Biochemist: The target is a bacterial translation elongation factor EFTu-like domain-containing protein.

Target sequence: MVVLGRAEVRATFKIPKHGFIAGCYVVEGEIRRNAKARVLRQTEVKFEGEFASLKHHTEDVREIRQGFECGIGLKGFNDIKVGDQIECFTTELVPVA

Starting minibinder: GRIVARYKNGTVSLEDENGIYEIVSLIKTEDNYLWILFLYFDLKKNTSRYGFVRFPIDPDADVDALTYEELREILEKVKSLQ

The predicted pose of the binder on its target:
């Protein structure tokens, strides 16, 4: 597992027919649309799975770097809350530390 | 699908020759940013999509008491960032 980046959930929005979307700020590394996501709440993992969407302004983007805001949707998870951390990672053949 | 944008003080939109920007939601965060979920209607393509922006805002600003003119100024900023 290789951690690519981390975003903080700063706001949550309910979008009809789309579910909840997290307004996030990328604090480390990058968020990549095609990587894996996990939601950390304090010390607990609340979700591990895939991104449903990644937006910056009006654009669907493939990645967002540290220092930028984004909208993040998660496949099958709507219990996202302000203060959650979204960790972006890949499950490559690198041994877990 | 169809989206009906609402803000606590009524629907606010900004239209130009290509489309319509509408505020869907405004949230002031603890780090003194105003987070804006907006909807953009592309009148030429007859499509819509959501967008997200944030701006620094006065720590003392009351986002639940913004005037209509203040909301339109916010939409002008949203448009300028596109």
């Amino acid at each position: 597992m290789v951690v690519l980046g981390r975003a903080e959930v700063r706001a949550t929005f309910k979008i009809p027919k789309h579910g909840f979307i997290a307004g996030c700020y990328v604090v480390e590394g990058e968020i990549r649309r095609n990587a894996k996501a996990r939601v950390l709440r304090q010390t607990e993992v609340k979700f591990e799975g895939e991104f449903a969407s990644l937006k910056h302004h009006t654009e669907d983007v493939r990645e967002i770097r540290q220092g930028f805001e984004c909208g993040i949707g998660l496949k099958g998870f709507n219990d996202i809350k302000v203060g959650d951390q979204i960790e972006c990672f890949t499950t490559e053949l690198v041994p877990v530390a | 699908g169809r989206i009906v944008a609402r803000y606590k003080n009524g629907t606010v939109s900004l239209e130009d020759e290509n489309g319509i920007y509408e505020i869907v939601s405004l949230i002031k965060t603890e780090d003194n940013y105003l987070w804006i979920l907006f909807l953009y209607f592309d009148l030429k393509k007859n499509t819509s999509r959501y967008g997200f922006v944030r701006f620094p805002i006065d720590p003392d600003a009351d986002v639940d008491a913004l005037t209509y003119e203040e909301l339109r100024e916010i939409l002008e900023k949203v448009k300028s960032l596109q």

Structural biologist: All structures and binding effects here are computed rather than measured, so they may be mistaken.

Biochemist: What is the expected outcome of mutating the binder's Ile27 to Val and Glu73 to Asp? Ile27, on strand 3, touches target Ala11 and Phe13; Glu73, on the helix, has no steady target contact.

Structural biologist: Probably unchanged binding, so the parent sequence stays. Valine reaches the same two residues, suggesting isoleucine's extra carbon is dispensable, and Asp73 remains off the interface.

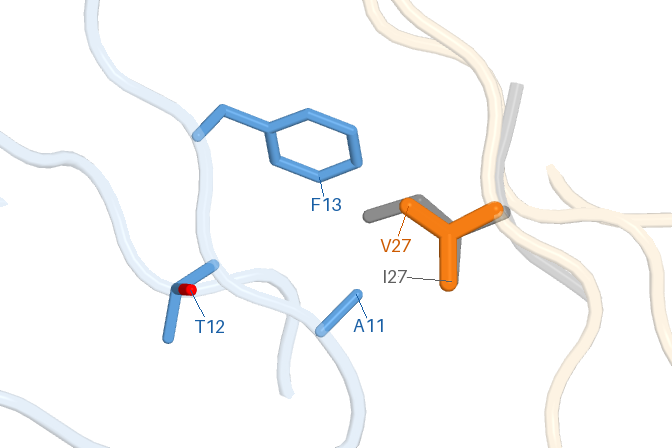
Ile27 to Val beside target Ala11, Thr12 and Phe13, with the old side chain gray, the new orange and the target blue. Each close-up shows one of several predicted models, with close polar atoms joined by dashes; the text goes by what most predictions agree on, which may be fewer bonds.

Biochemist: Should Leu37 to Ser with Leu43 to Lys be considered a gain-of-binding mutant? Leu37, on strand 4, lies against target Phe13 and Ile15; loop residue Leu43 has no lasting contact.

Structural biologist: Yes, it is predicted to gain binding, and becomes the parent sequence. Ser37 keeps only Phe13. Binder Trp35 now reaches Phe13 and binder Phe52 reaches Ile15, while binder Ser25 loosens from Phe13. A smaller residue may let the aromatics settle, or lysine may suit the loop; neither mutation is isolated.

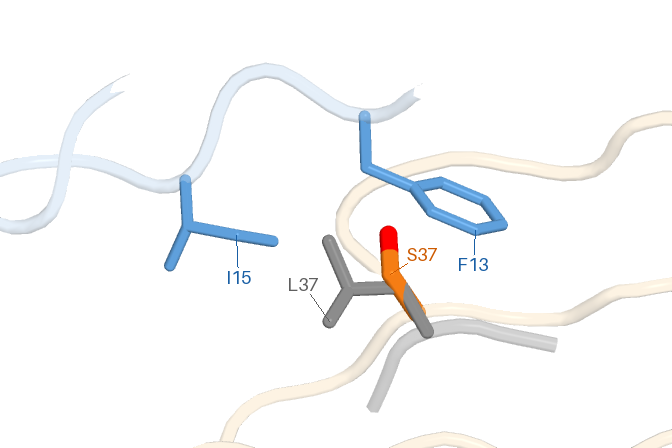
Leu37 to Ser beside target Phe13 and Ile15.

Biochemist: What's the verdict on Ile27 to Val with Ser37 to Leu? Both current residues touch target Phe13.

Structural biologist: Neutral in the predictions, so neither is kept. Val27 only grazes target Ala11. Leu37 regains target Ile15, and the aromatic contacts just gained disappear. The two packing arrangements seem comparable, so serine alone may not explain the earlier improvement.

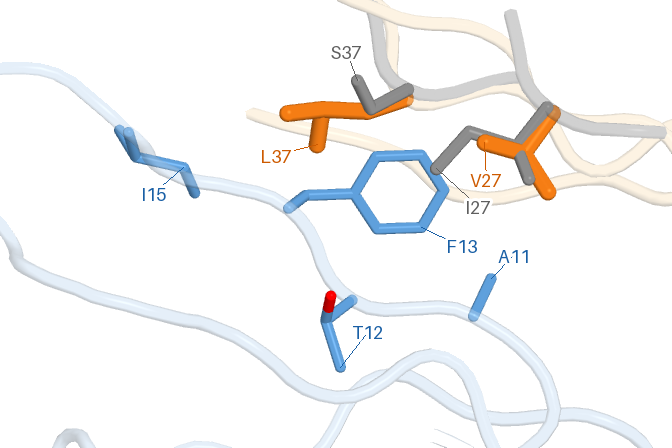
Ser37 to Leu and Ile27 to Val near target Ala11, Phe13 and Ile15.

Biochemist: Is weaker binding expected from Trp35 to Asp with Tyr50 to Phe? Trp35, on strand 4, covers target Arg10, Ala11, Phe13, Gly23, Cys24 and Glu69. Tyr50, on strand 5, touches target Ile15, His18 and Lys55 and hydrogen-bonds to target Ser53.

Structural biologist: Yes, far weaker binding is predicted, and no reliable complex emerges. A small, charged aspartate probably cannot replace that broad ring, though losing the tyrosine hydroxyl may contribute.

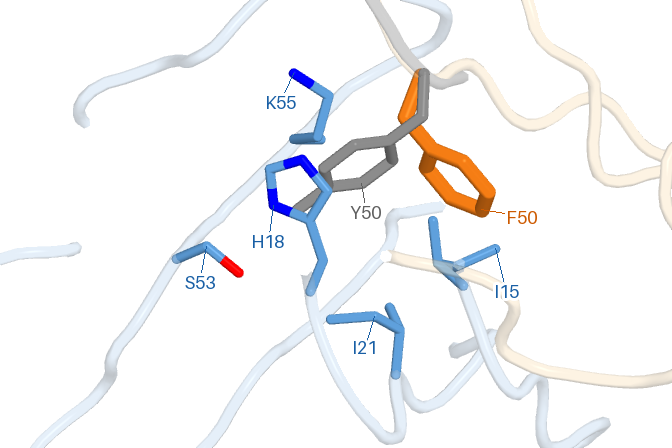
Tyr50 to Phe, laid onto the parent's pose, near target Ile15, His18, Ser53 and Lys55.

Biochemist: What should we expect from Gly51 to Tyr with Leu81 to Thr? Gly51, on strand 5, skims target His57 and Thr58; Leu81, on the helix, has a backbone hydrogen bond to His57.

Structural biologist: Probably diminished binding. The binder's placement becomes uncertain. Tyrosine may crowd that target loop, or threonine may unsettle the helix end.

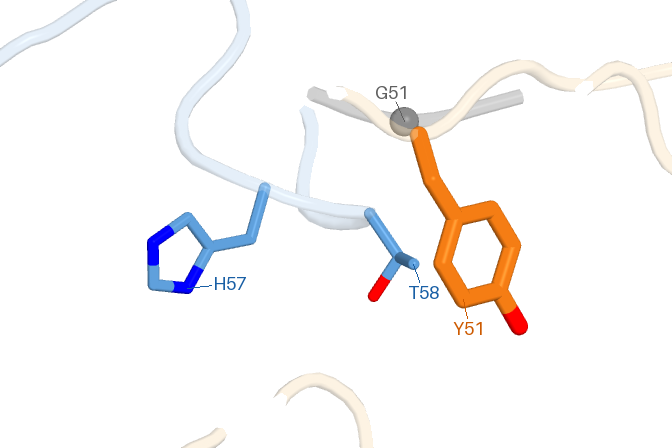
Gly51 to Tyr beside target His57 and Thr58.

Biochemist: Does Tyr40 to Val with Tyr50 to Leu count as a gain? Tyr40, on strand 4, has no steady contact, while Tyr50 meets target Ile15, His18, Ser53 and Lys55.

Structural biologist: No, predicted binding is neutral, and the parent sequence stands. Val40 brushes target Thr58. Leu50 keeps Ile15 and makes a backbone hydrogen bond to Lys55, which binder Phe52 now touches too. These may offset the lost tyrosine contacts.

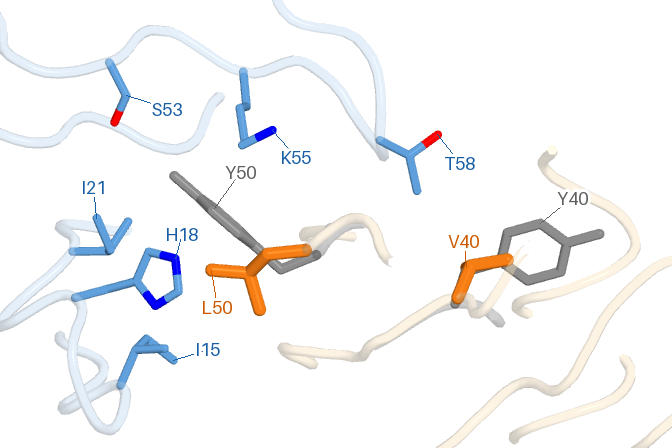
Tyr50 to Leu and Tyr40 to Val near target Ile15, Lys55 and Thr58.

Biochemist: What's the verdict on Ser37 to Leu with Lys79 to Arg? Ser37 touches target Phe13; Lys79, on the helix, has no stable target partner.

Structural biologist: Neutral, with computed binding about the same, so neither carries forward. Leu37 again adds target Ile15 while binder Trp35 loses Phe13, apparently an even trade. Arg79 stays out of contact.

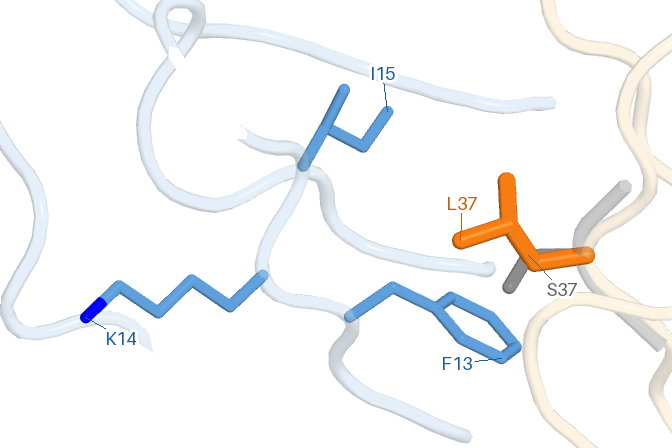
Ser37 to Leu beside target Phe13, Lys14 and Ile15.

Biochemist: Would Ser37 to Met with Arg54 to Trp be expected to bind less well? Ser37 meets target Phe13. Arg54, on strand 5, rests on target Tyr25 and forms a salt bridge with target Glu69, close to the target's like-charged Arg10.

Structural biologist: Yes, weaker binding is expected, with no dependable pose. Tryptophan cannot supply the salt bridge, a plausible cause, although methionine could share the blame.

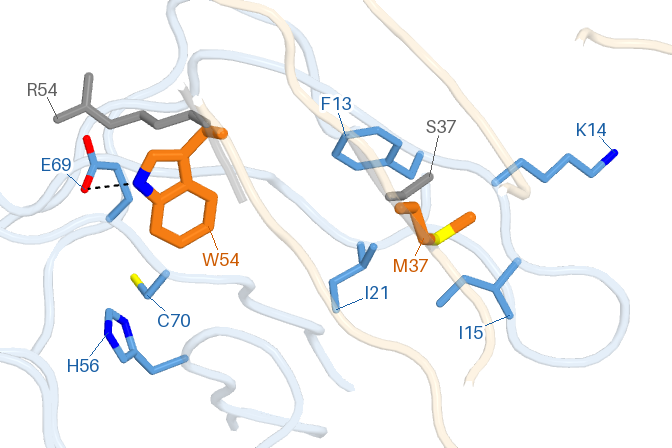
Arg54 to Trp and Ser37 to Met near target Phe13, Ile15 and Glu69.

Biochemist: What is the expected outcome of Ser25 to Ala with Trp35 to Phe? Ser25, on strand 3, grazes target Phe13; Trp35 spans the target patch around Ala11, Gly23 and Cys24.

Structural biologist: Probably diminished binding, and the contacts cannot be assigned with confidence. Phenylalanine is aromatic but may be too small to cover that patch. Alanine's share is unknown.

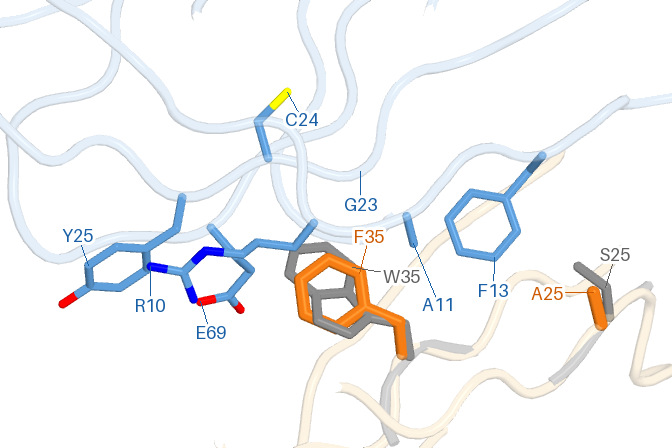
Trp35 to Phe and Ser25 to Ala near target Ala11, Phe13, Gly23 and Cys24.

Biochemist: Should Ser25 to Trp with Ser37 to Trp be considered a gain? Both serines sit by target Phe13, Ser25 only just in contact.

Structural biologist: No, it is predicted to lose a great deal of binding, and finds no convincing fit. Two bulky rings on neighbouring strands probably overfill the space around Phe13.

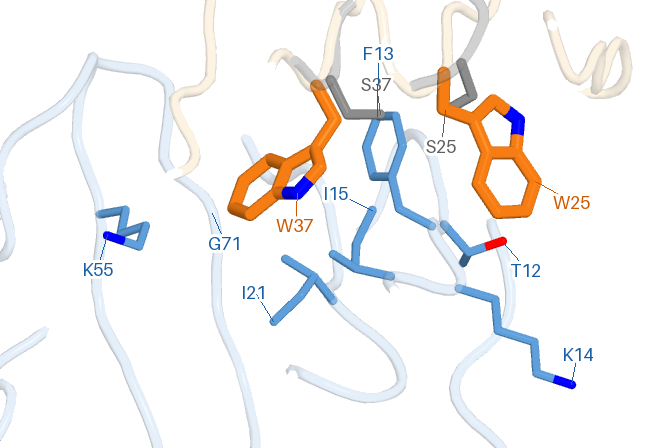
Ser37 to Trp and Ser25 to Trp around target Phe13, Lys14 and Ile15.

Biochemist: What's the verdict on Asp31 to Glu with Trp35 to Phe? Loop residue Asp31 forms a salt bridge with target Arg10, which also borders Trp35's patch.

Structural biologist: Unfavourable, with far weaker predicted binding and no trustworthy pose. Both Phe35 mutants fall behind, which points to a need for tryptophan. The larger drop here hints that glutamate's extra length also matters, despite its conserved charge.

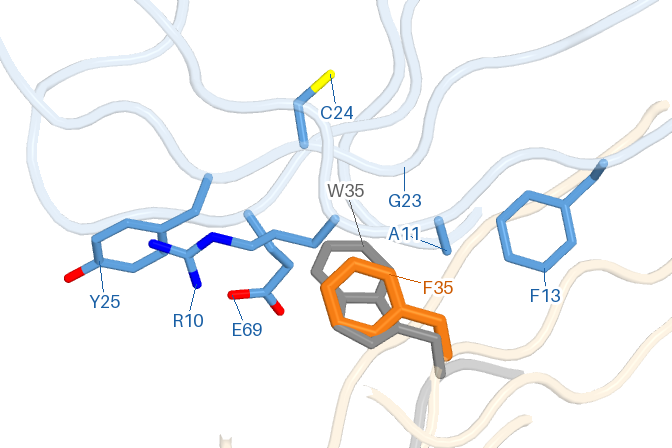
Trp35 to Phe near target Arg10, Ala11, Gly23 and Glu69.

Biochemist: Would weaker binding be expected from Ile27 to Val with Phe52 to Pro? Ile27 touches target Phe13. Phe52, on strand 5, nestles among target Phe13, Ile15, Ile21 and Gly71, and its backbone hydrogen-bonds to that of target His57.

Structural biologist: Yes, weaker binding is predicted, and the complex is poorly defined. Val27 is tolerated in earlier mutants, so proline is the likelier cause: it removes the ring, lacks a backbone NH and suits strands badly.

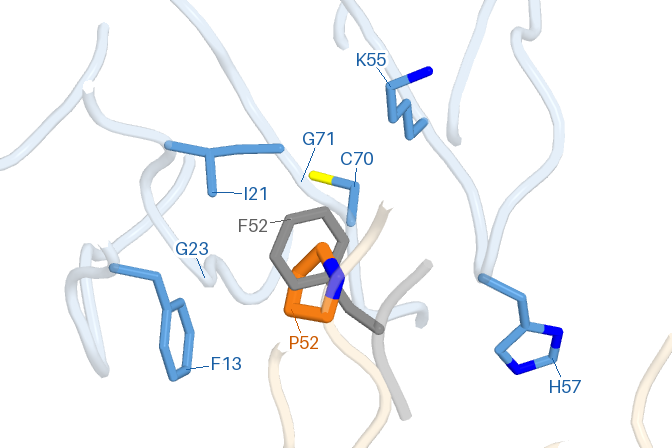
Phe52 to Pro near target Phe13, Ile21, His57 and Gly71.

Biochemist: What should we expect from Phe38 to Tyr with Val53 to Ser? Phe38, on strand 4, contacts target Thr58; Val53, on strand 5, contacts target His57.

Structural biologist: Greatly improved binding is predicted, making this the parent sequence. Tyr38 keeps Thr58, and the binder's new Ser53 hydrogen-bonds to His57. Binder Tyr40 now leans on Thr58 and binder Leu81 on His57, while target Lys55 trades binder Tyr50 for Phe52. A small hydroxyl side chain may suit this polar loop and let it sit closer, though the credit belongs to the pair.

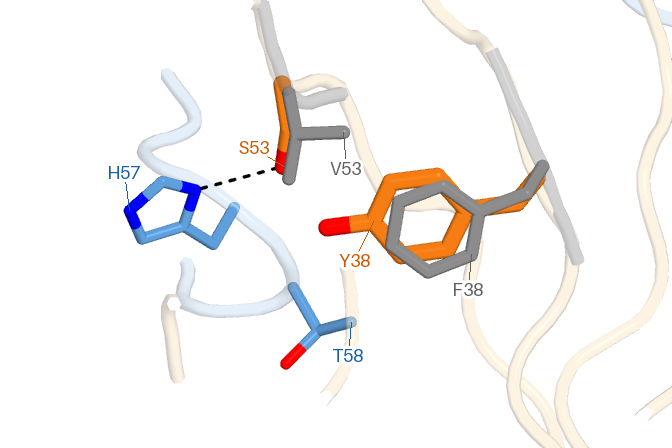
Phe38 to Tyr and Val53 to Ser beside target His57 and Thr58.

Biochemist: Is Ser37 to Thr with Leu81 to Val a gain-of-binding mutant? Ser37 touches target Phe13; Leu81 lies against target His57 and has a backbone hydrogen bond to it.

Structural biologist: No, modelled binding falls sharply, without a reliable pose. Position 37 accepts leucine in earlier mutants, so I suspect valine, which is shorter and less suited to helices. Threonine's branching could also interfere.

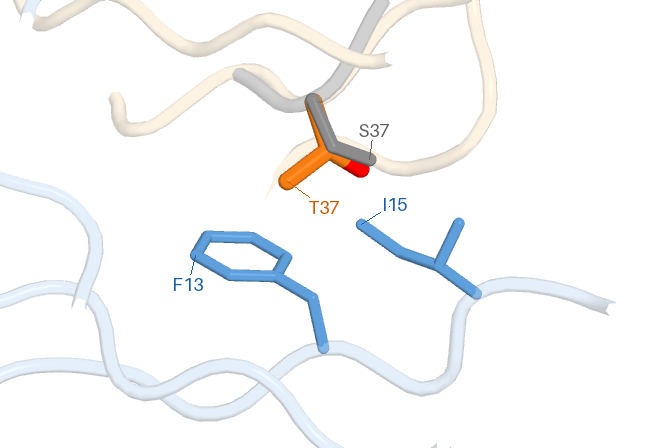
Ser37 to Thr beside target Phe13 and Ile15.

Biochemist: What's the verdict on Glu30 to Pro with Ser37 to Leu? Loop residue Glu30 has no steady contact; Ser37 meets target Phe13.

Structural biologist: Unfavourable, with much weaker binding predicted. Pro30 stays off the target, and Leu37 adds target Ile15. Among other shifts, binder Tyr50 loses target His18 and binder Gln82 loses its hydrogen bond to target Thr58. The contacts hardly explain so large a drop. Proline may strain the loop, or leucine may suit this parent less well.

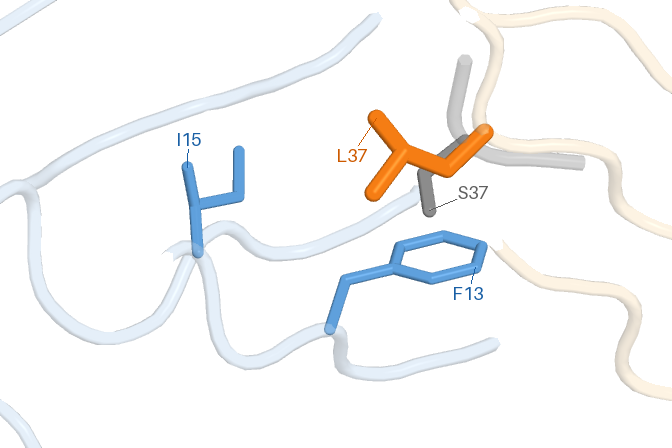
Ser37 to Leu beside target Phe13 and Ile15.

Biochemist: Would Ile36 to Glu with Leu81 to Ile be expected to bind less well? Ile36, on strand 4, skims target Phe13; Leu81 holds target His57.

Structural biologist: Yes, weaker binding is predicted. Glu36 still skims Phe13, but Ile81 scarcely reaches His57, and binder Ser53 loses its hydrogen bond there. Leucine's shape may support that arrangement, though a new charge on strand 4 could also disturb the fold.

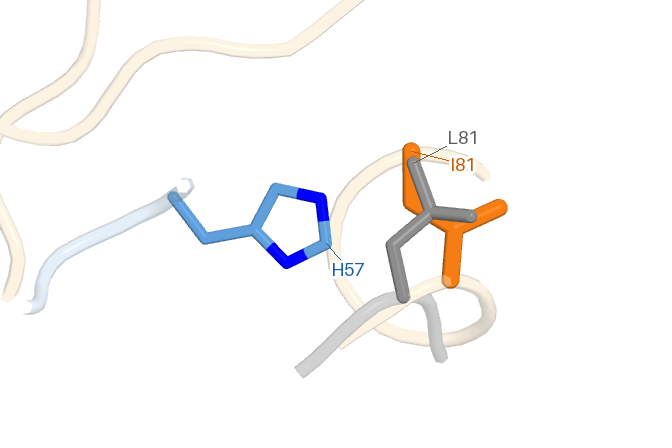
Leu81 to Ile beside target His57.

Biochemist: What is the expected outcome of Gly51 to Thr with Arg54 to Phe? Gly51 brushes target His57 and Thr58; Arg54 engages target Tyr25 and Glu69.

Structural biologist: Probably greatly diminished binding, with no clear docking arrangement. Crowding at position 51 and loss of the salt bridge both fit earlier mutants, but cannot be separated here.

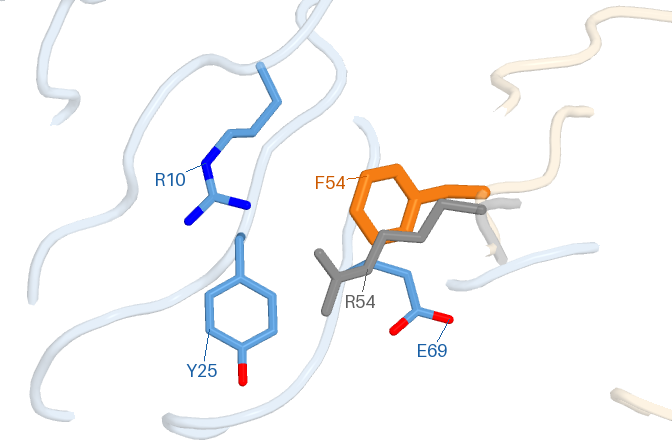
Arg54 to Phe near target Arg10, Tyr25 and Glu69.

Biochemist: Should Arg49 to Asn with Gln82 to Glu be considered a gain? Arg49, on strand 5, lies along target Thr58 and hydrogen-bonds to its backbone. Terminal Gln82 touches target His57 and hydrogen-bonds to Thr58.

Structural biologist: No, a large loss is predicted. Asn49 bonds to target Lys55 instead, and Glu82 keeps Thr58 but leaves His57. Binder Tyr40 loses Thr58, and binder Leu81 its hydrogen bond to His57. New contacts, including binder Val24 with target Pro16, apparently cannot make up for a looser hold on the His57 loop.

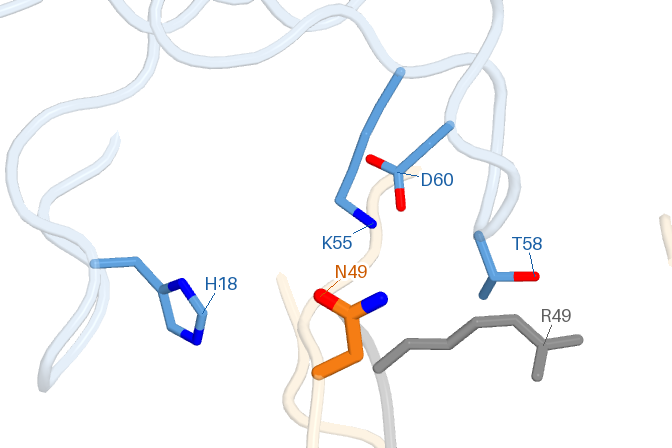
Arg49 to Asn near target His18, Lys55, Thr58 and Asp60.

Biochemist: What's the verdict on Val24 to Gln with Ser25 to Glu? These strand 3 residues lightly touch target Ile15 and Phe13, respectively.

Structural biologist: Favourable: predicted binding improves, and both mutations are kept. Gln24 has no steady contact, while Glu25 lies against Phe13 and hydrogen-bonds to the backbone of target Lys14. Binder Tyr50 loses target His18. Glutamate's reach plausibly helps, though its effect is not isolated.

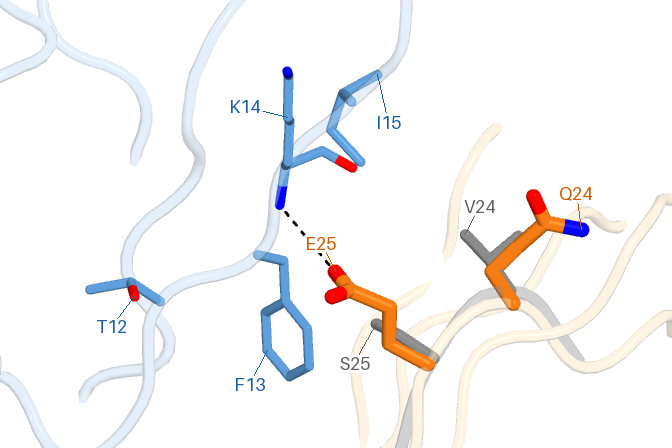
Ser25 to Glu and Val24 to Gln near target Phe13, Lys14 and Ile15.

Biochemist: Which design is best overall?

Structural biologist: That one, predicted to bind far better than the start. It carries Val24 to Gln, Ser25 to Glu, Leu37 to Ser, Phe38 to Tyr, Leu43 to Lys and Val53 to Ser.

Final sequence: GRIVARYKNGTVSLEDENGIYEIQELIKTEDNYLWISYLYFDKKKNTSRYGFSRFPIDPDADVDALTYEELREILEKVKSLQ

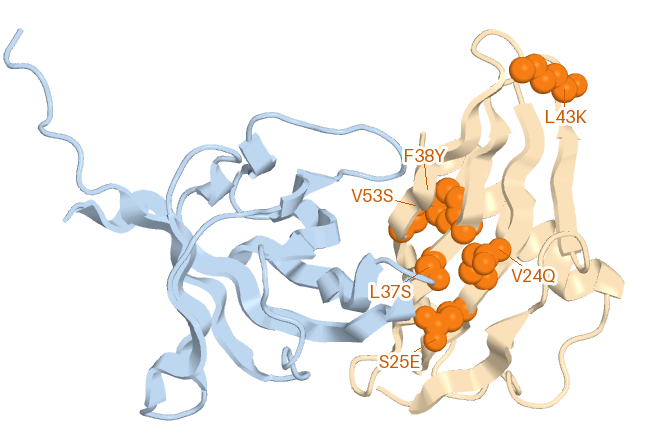
The final complex, with the target pale blue, the binder pale orange and side chains that differ from the start as orange spheres.

Biochemist: What does this target want from a binder?

Structural biologist: Judging from paired mutations, the predictions favour two aromatic anchors on the binder: Trp35 over target Ala11, Gly23 and Cys24, and Phe52 among target Phe13, Ile15 and Ile21. Beside them, binder Asp31 and Arg54 pair with target Arg10 and Glu69, respectively.

They also favour surrounding the target's His57 and Thr58 with binder Ser53, Arg49 and Gln82 for hydrogen bonds, Tyr38, Tyr40 and Leu81 for packing, and Gly51 for room. Near target Phe13, they favour a glutamate at binder position 25 that reaches the target backbone, with serine the safest choice at 37. Positions 27 and 50 appear to tolerate smaller hydrophobic residues.

They disfavour shrinking the binder's Trp35, replacing Arg54 with an aromatic, enlarging Gly51, putting tryptophans at both 25 and 37, using beta-branched residues at 81, or introducing proline at 30 or 52.